User: The target is flagellar assembly factor FliW: METSQESRNIITFPEGLLGFEEIHEYLLFHEDEENVLWSLTAANDSQIPSFIVIDPFTIREDYNPSLSERDLELLGNPQPEDLCFLVIAVIRSPLSDSVVNLKAPIVINIYNQHAKQVILEDAEYPLRYRLFDGR

The starting minibinder is: RKSRRERSLELLSEFVDLFERAKETGDTSELERAVRERPERQNVNFLRILFILFSQIFGVPPPPGALSEEDPDELLEAFLGLVRYVVSQ

The predicted pose of the binder on its target:
């Protein structure tokens, strides 16, 4: 509708998120000032679940998630440049204890706003990847 | 050069420490002052992220509809209300 041009998007998950498969619509918010931090919140009355999500390529430049044909079909057969990747983050103190889930990225087709949380079958990527290892 | 992402994550980690200290001491005043003094408190999405972070750390849901609030002052008060509730338990 009309309202501010701020970074809210309704994202449709036809299969939902892991553990929340019955919830199909989420709101994606980001900071106004060019931050890589986003929030993903269920578009329901309770707003459960909610997550902090981060662009994984800013954490690990060589991140190379491979999507199956079934994943791509569910997303509407996008071109590679149509895909946006986000990973769920858990922020801790000290910051070196903070992790992201590289094994199960959220993949969004930016043209149709459909998304899927994909479990990468290759076990190379961890569920708990440290945001700052040894720094 | 330190990226905006790194500075944002450091700030969030500082708030995690403040959340944990408030819970441990039963005193929210340091945390409340820290939020109120940050220029980022005028940013609705920054407040949403703090709200989500606090809820995740302590396993308590936001009040229904709270994360959709568009007025930063109202969202701040809702956030601090949850903080005070959790700290009092």
């Amino acid at each position: 509708m009309e309202t501010s041009q701020e970074s809210r998007n309704i994202i449709t998950f036809p299969e939902g998120l892991l553990g929340f498969e019955e919830i199909h619509e989420y709101l994606l918010f980001h900071e106004d000032e060019e931050n890589v931090l986003w929030s993903l919140t269920a578009a329901n009355d309770s707003q459960i679940p909610s997550f902090i999500v981060i662009d994984p390529f800013t954490i690990r430049e060589d991140y190379n998630p491979s999507l199956s044909e079934r994943d791509l079909e569910l997303l509407g057969n996008p071109q590679p440049e149509d895909l946006c990747f986000l990973v769920i983050a858990v922020i801790r103190s000290p910051l070196s204890d903070s992790v992201v889930n590289l094994k199960a990225p959220i993949v969004i087709n930016i043209y149709n706003q459909h998304a899927k949380q994909v479990i990468l079958e290759d076990a190379e990527y961890p569920l708990r990847y440290r945001l700052f290892d040894g720094r | 050069r330190k990226s905006r992402r790194e500075r944002s994550l450091e700030l969030l980690s500082e708030f995690v420490d403040l959340f944990e200290r408030a819970k441990e001491t039963g005193d929210t005043s340091e945390l409340e002052r820290a939020v109120r003094e940050r220029p980022e408190r005028q940013n609705v999405n920054f407040l949403r992220i703090l709200f989500i972070l606090f809820s995740q750390i302590f396993g308590v849901p936001p009040p229904p509809g709270a994360l959709s609030e568009e007025d930063p002052d109202e969202l701040l008060e809702a956030f601090l209300g949850l903080v005070r509730y959790v700290v009092s338990q």

All structures and mutation effects here are inferred from computed predictions, not measured. In the first round, what does L53E do to the binder?

Advisor: It is expected to make a weaker binder. In helix 3, L53 rests against target I52. Glutamate keeps that contact, reaches target I91 and forms a salt bridge with target R92, but neighboring binder residues lose contacts. The salt bridge probably cannot repay the cost of placing a charge among hydrophobic side chains. The starting design remains the template.

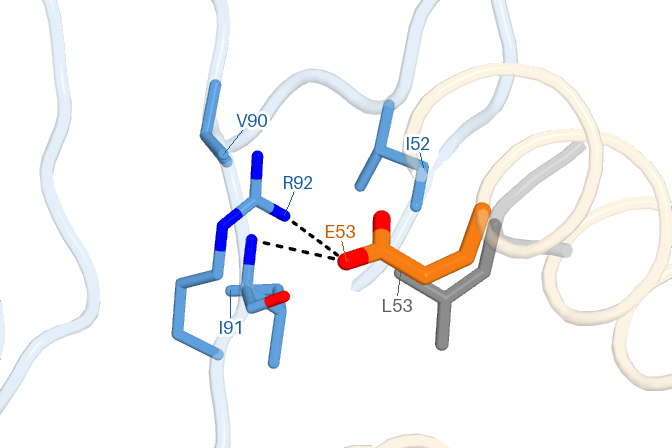
L53E, with the old side chain in gray, the new one in orange, and target I52, V90, I91 and R92 in blue. These views use one predicted model apiece and draw its polar contacts as dashes; the text follows the consensus of the predictions, so the two can differ.

User: What about N45E, R48L and I49V together?

Advisor: A much weaker binder is expected. In helix 3, E45 loses the asparagine's hydrogen bonds to target H30 and S39. L48 still meets target F29, but V49 only grazes the target, where isoleucine lay against its L37 and I52. Any of these mutations could contribute.

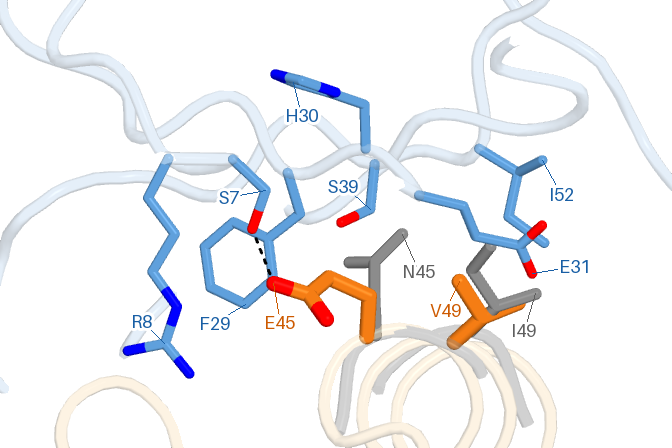
N45E and I49V near target F29, H30, E31, S39 and I52.

User: And S68T?

Advisor: This is expected to be a stronger binder, and it becomes the template. Loop residue 68 gives up its hydrogen bond to target Q47, which instead touches binder P62 and bonds to the backbone of binder P63. The loop may settle more favorably, though other lost contacts leave the cause unclear.

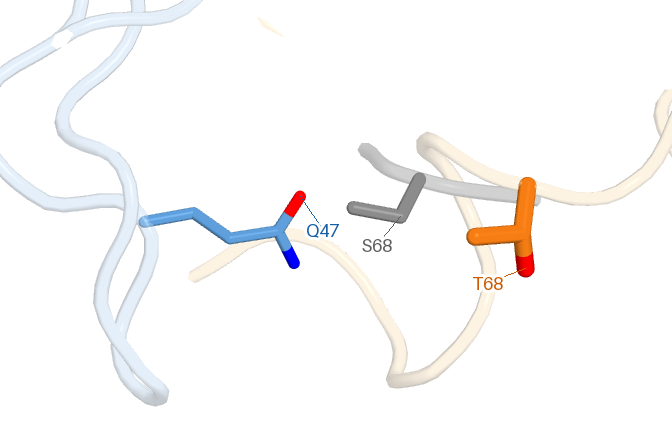
S68T beside target Q47.

User: Does E37S change anything?

Advisor: Predicted binding stays about the same, so the template stands. Neither side chain at this helix 2 position makes steady contact with FliW.

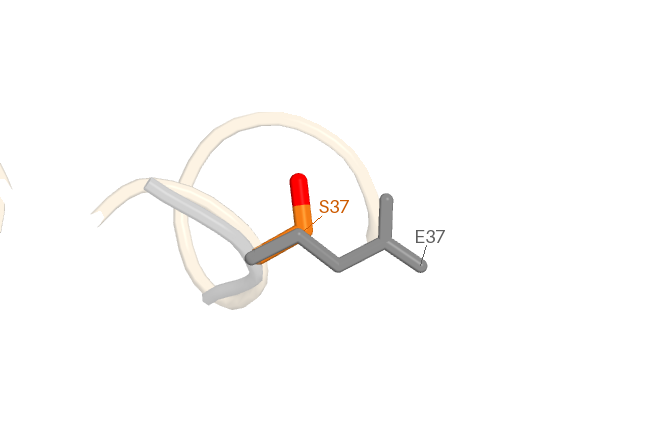
E37S, with no target residue close enough to draw.

User: How do L9F, V16L and P63Y fare?

Advisor: Together they are expected to give a weaker binder. In helix 1, F9 reaches more hydrophobic residues, including target I54 and F132, while L16 loses target I91. In the loop, Y63 loses the backbone hydrogen bond to target Q47. Binder S13 also drops its bond to target L95. Added bulk may disturb the fit, but no mutation is isolated.

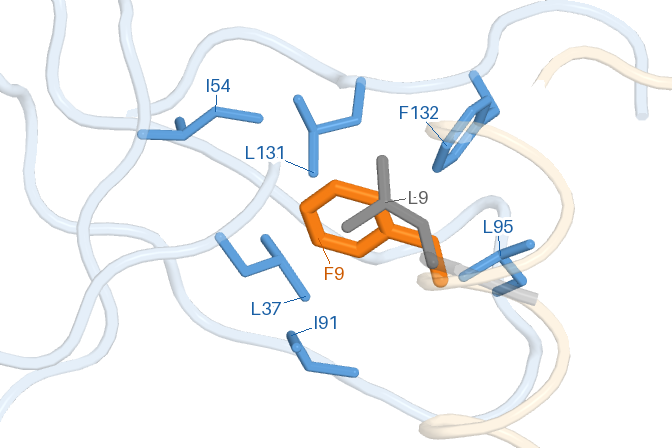
L9F among target L37, I54, I91, L95, L131 and F132.

User: What happens with R48E alone?

Advisor: The design is expected to be a far weaker binder. In the template, R48 only brushes target F29. Glutamate sits against that ring and forms a salt bridge with target R8, while binder P63 loses its bond to target Q47. These contacts do not explain so large a drop. Nearby acidic target residues may favor a positive charge here.

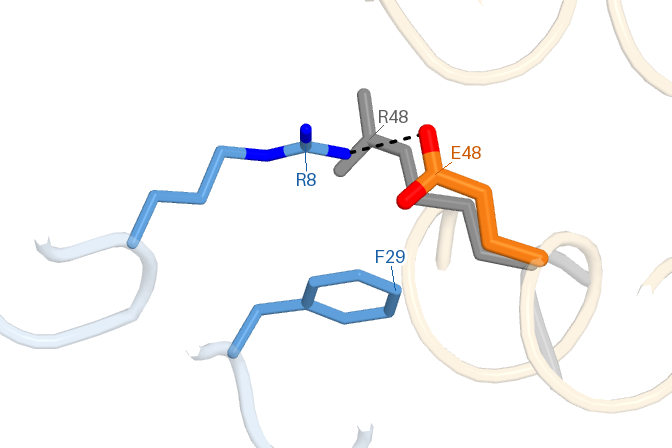
R48E with target R8 and F29.

User: What does P61L do in the next round?

Advisor: Expected binding is essentially unchanged, and the template keeps proline. Either loop residue leans on target I48, so leucine seems to offer little extra.

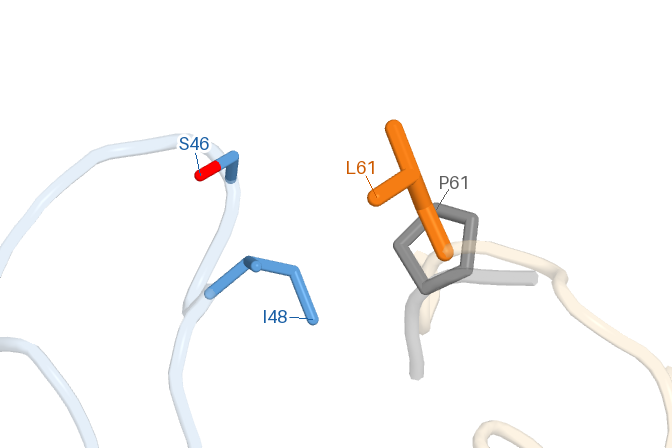
P61L near target S46 and I48.

User: And the binder's I52Q?

Advisor: A weaker binder is expected. This helix 3 isoleucine nestles against target S39, S50 and I52. Glutamine forms hydrogen bonds to target S39 and the backbone of target F51, but the binder shifts and helix 1 trades contacts. Nonpolar packing appears to suit this spot better than polar bonds, which must compete with water.

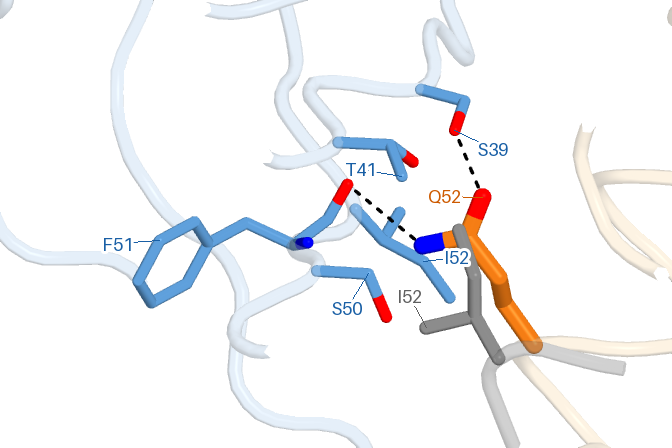
I52Q among target S39, T41, S50, F51 and I52.

User: How about F46M?

Advisor: It is predicted to bind about as well as the template and is not kept. In helix 3, F46 skims target E31, whereas methionine makes fuller contact. Touching that charged residue with a nonpolar side chain apparently adds little.

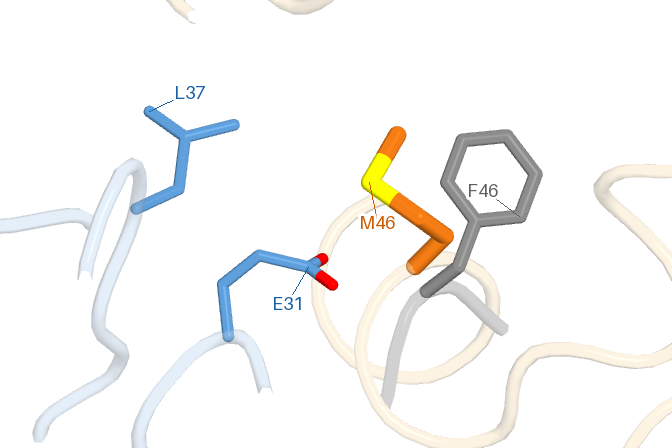
F46M beside target E31 and L37.

User: What comes of R5L?

Advisor: It is expected to be a stronger binder and joins S68T in the template. In helix 1, R5 touches target V36 and T58 and bonds to the latter's backbone. Leucine exchanges target T58 for target I54, while binder R4, S8 and L12 gain contacts with target V36, L37 and I91, respectively. A compact nonpolar side chain probably seats the helix better on this hydrophobic surface.

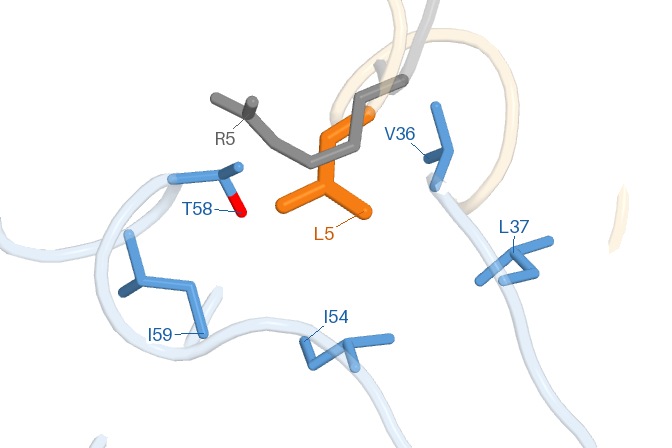
R5L among target V36, L37, I54, T58 and I59.

User: What about L12F, D17P and L67Y?

Advisor: That combination is expected to be a weaker binder. The mutated positions keep their partners: F12 meets target L37 and I91, P17 grazes target S93, and loop residue Y67 holds target T41 and Q47. However, binder S13 loses its bond to target L95. Proline, lacking a backbone amide hydrogen, could distort helix 1, but its effect cannot be separated from the others.

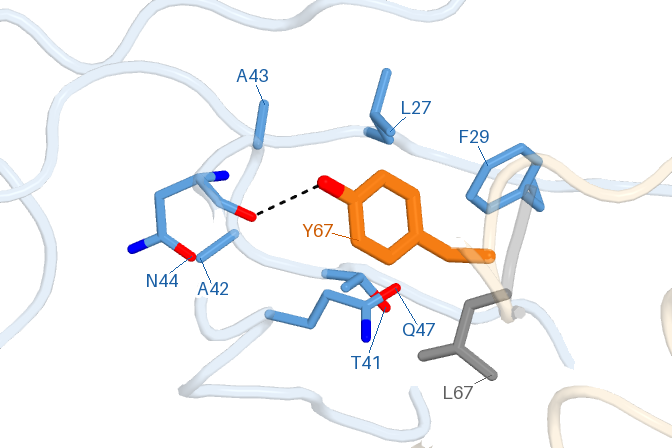
L67Y near target L27, F29, T41 and Q47.

User: And P62L?

Advisor: The expectation is a weaker binder. In this template, the backbone of P62 bonds to target Q47. Leucine loses that bond and hardly reaches target S50. Proline's rigidity may help hold the loop in position.

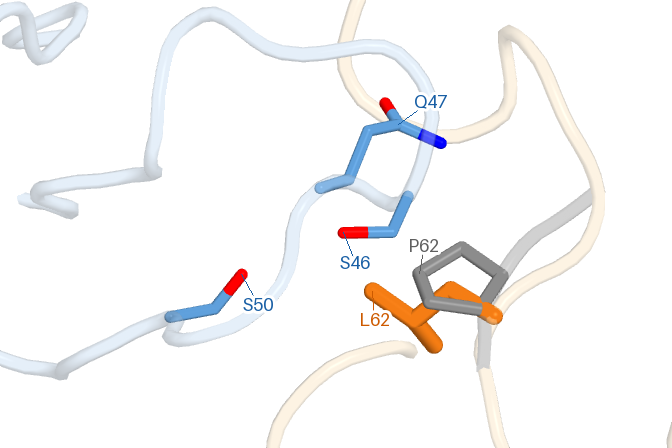
P62L with target S46, Q47 and S50.

User: What is the effect of L31A?

Advisor: No real change in binding is predicted, so the template stays. Neither leucine nor alanine at this helix 2 site steadily touches the target.

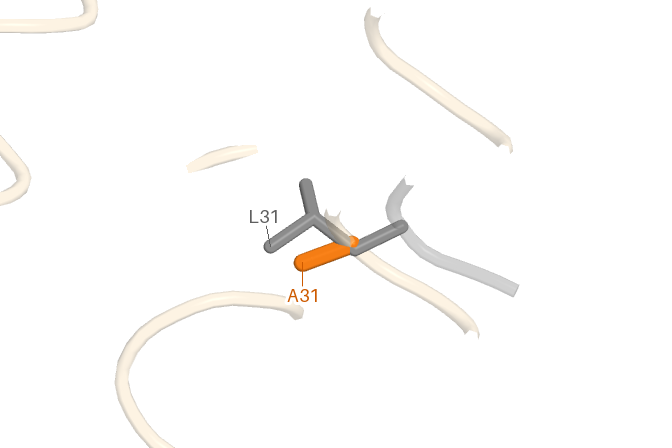
L31A, with no target residue near enough to show.

User: How does a round with R4V, V16K and R48M turn out?

Advisor: It is expected to yield a much weaker binder. In helix 1, V4 loses target E34, K16 contacts target R92 instead of S93, and S13 loses its bonds to the target backbone. M48 retains target F29. The result fits the other poor outcomes on replacing binder R48, though a lysine beside the positive target R92 could also hurt.

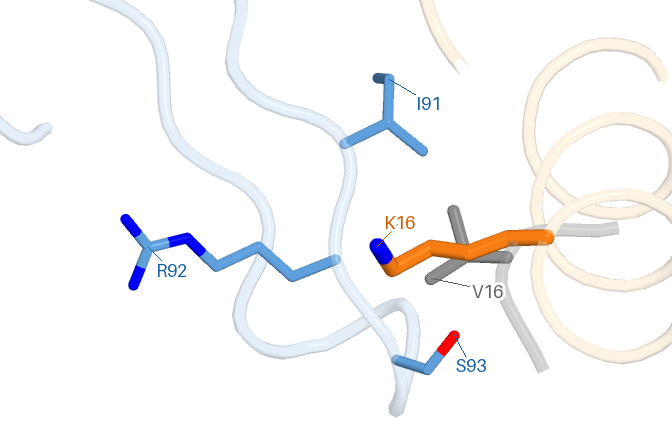
V16K beside target I91, R92 and S93.

User: What about N43T, I49F and E70D?

Advisor: This variant is expected to be a weaker binder. In the loops, T43 loses target E31, and D70 no longer sits near the like charge of target E6. F49 still meets target L37 and I52, but the binder shifts, moving its L5 off target V36 and I54. The larger ring may be responsible, although it is not tested alone.

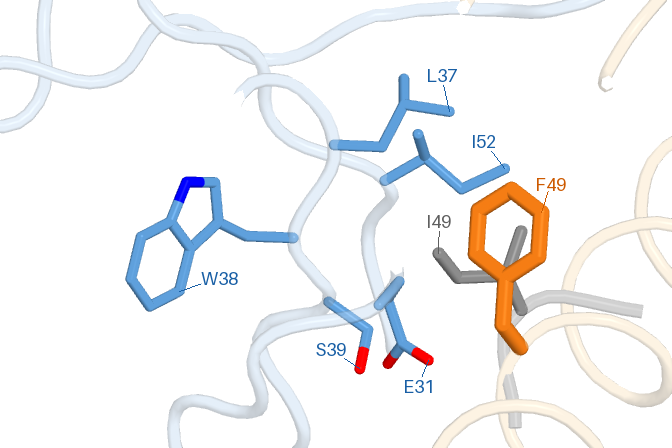
I49F among target E31, L37, W38, S39 and I52.

User: And R1G, V44L and L75M?

Advisor: A stronger binder is expected, and all three enter the template. In helix 3, L44 reaches target E6, where valine had no steady contact. Position 1 at the terminus and position 75 in helix 4 make no lasting target contact before or after. Elsewhere, binder L5 gains target L37, and the backbone of binder T68 bonds to target R8. The credit belongs to the mutations as a group.

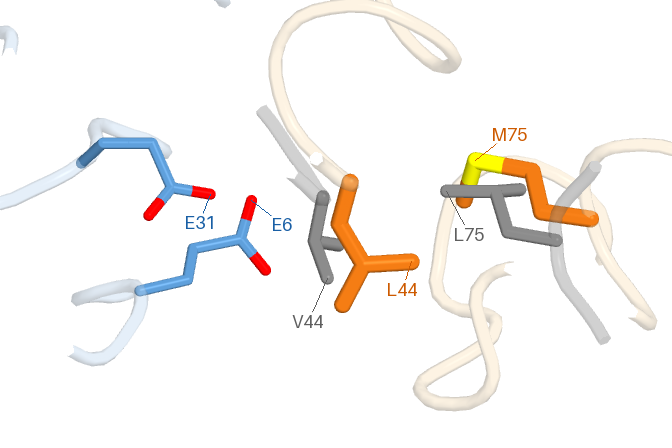
V44L and L75M, with target E6 and E31.

User: Which design is best overall?

Advisor: The template carrying R1G, R5L, V44L, S68T and L75M is expected to be a far stronger binder than the start, and its interface is confidently predicted. Its sequence is: GKSRLERSLELLSEFVDLFERAKETGDTSELERAVRERPERQNLNFLRILFILFSQIFGVPPPPGALTEEDPDEMLEAFLGLVRYVVSQ

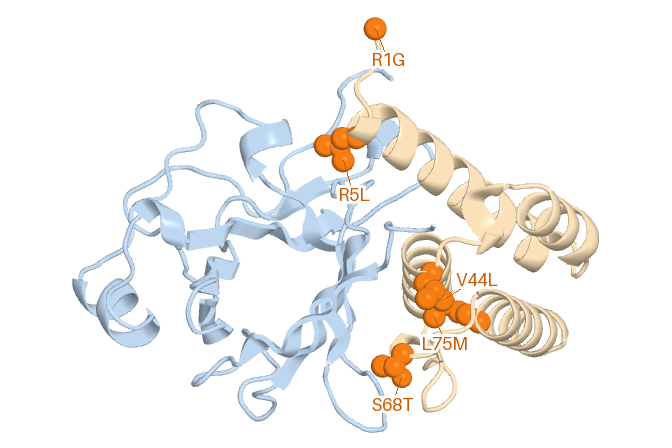
The final complex, with the target in pale blue, the binder in pale orange, and side chains that differ from the start as orange spheres.

User: What does FliW want from a binder?

Advisor: The predictions favor an aliphatic face on helix 1, with L5, L9 and L12 covering target L37, I54, I91 and L95. Beside them, the binder's small polar S13 bonds to the backbone of target R92 and L95.

On helix 3, they favor nonpolar I49, I52 and L53, flanked by N45 and Q56 bonding to the target backbone. Arginine is preferred at binder position 48, where it forms a salt bridge with target E6 in the final model. Every variant lacking it is expected to bind much more weakly. In the loop, P62, P63 and L67 engage target Q47, and threonine is favored over serine at 68.

The predictions argue against polar replacements at binder positions 52 and 53, a negative charge at 48 and leucine at 62. Aromatic residues at 9, 12 and 49 are also suspect, though they appear only in combinations. A new salt bridge or hydrogen bond does not by itself mean stronger predicted binding.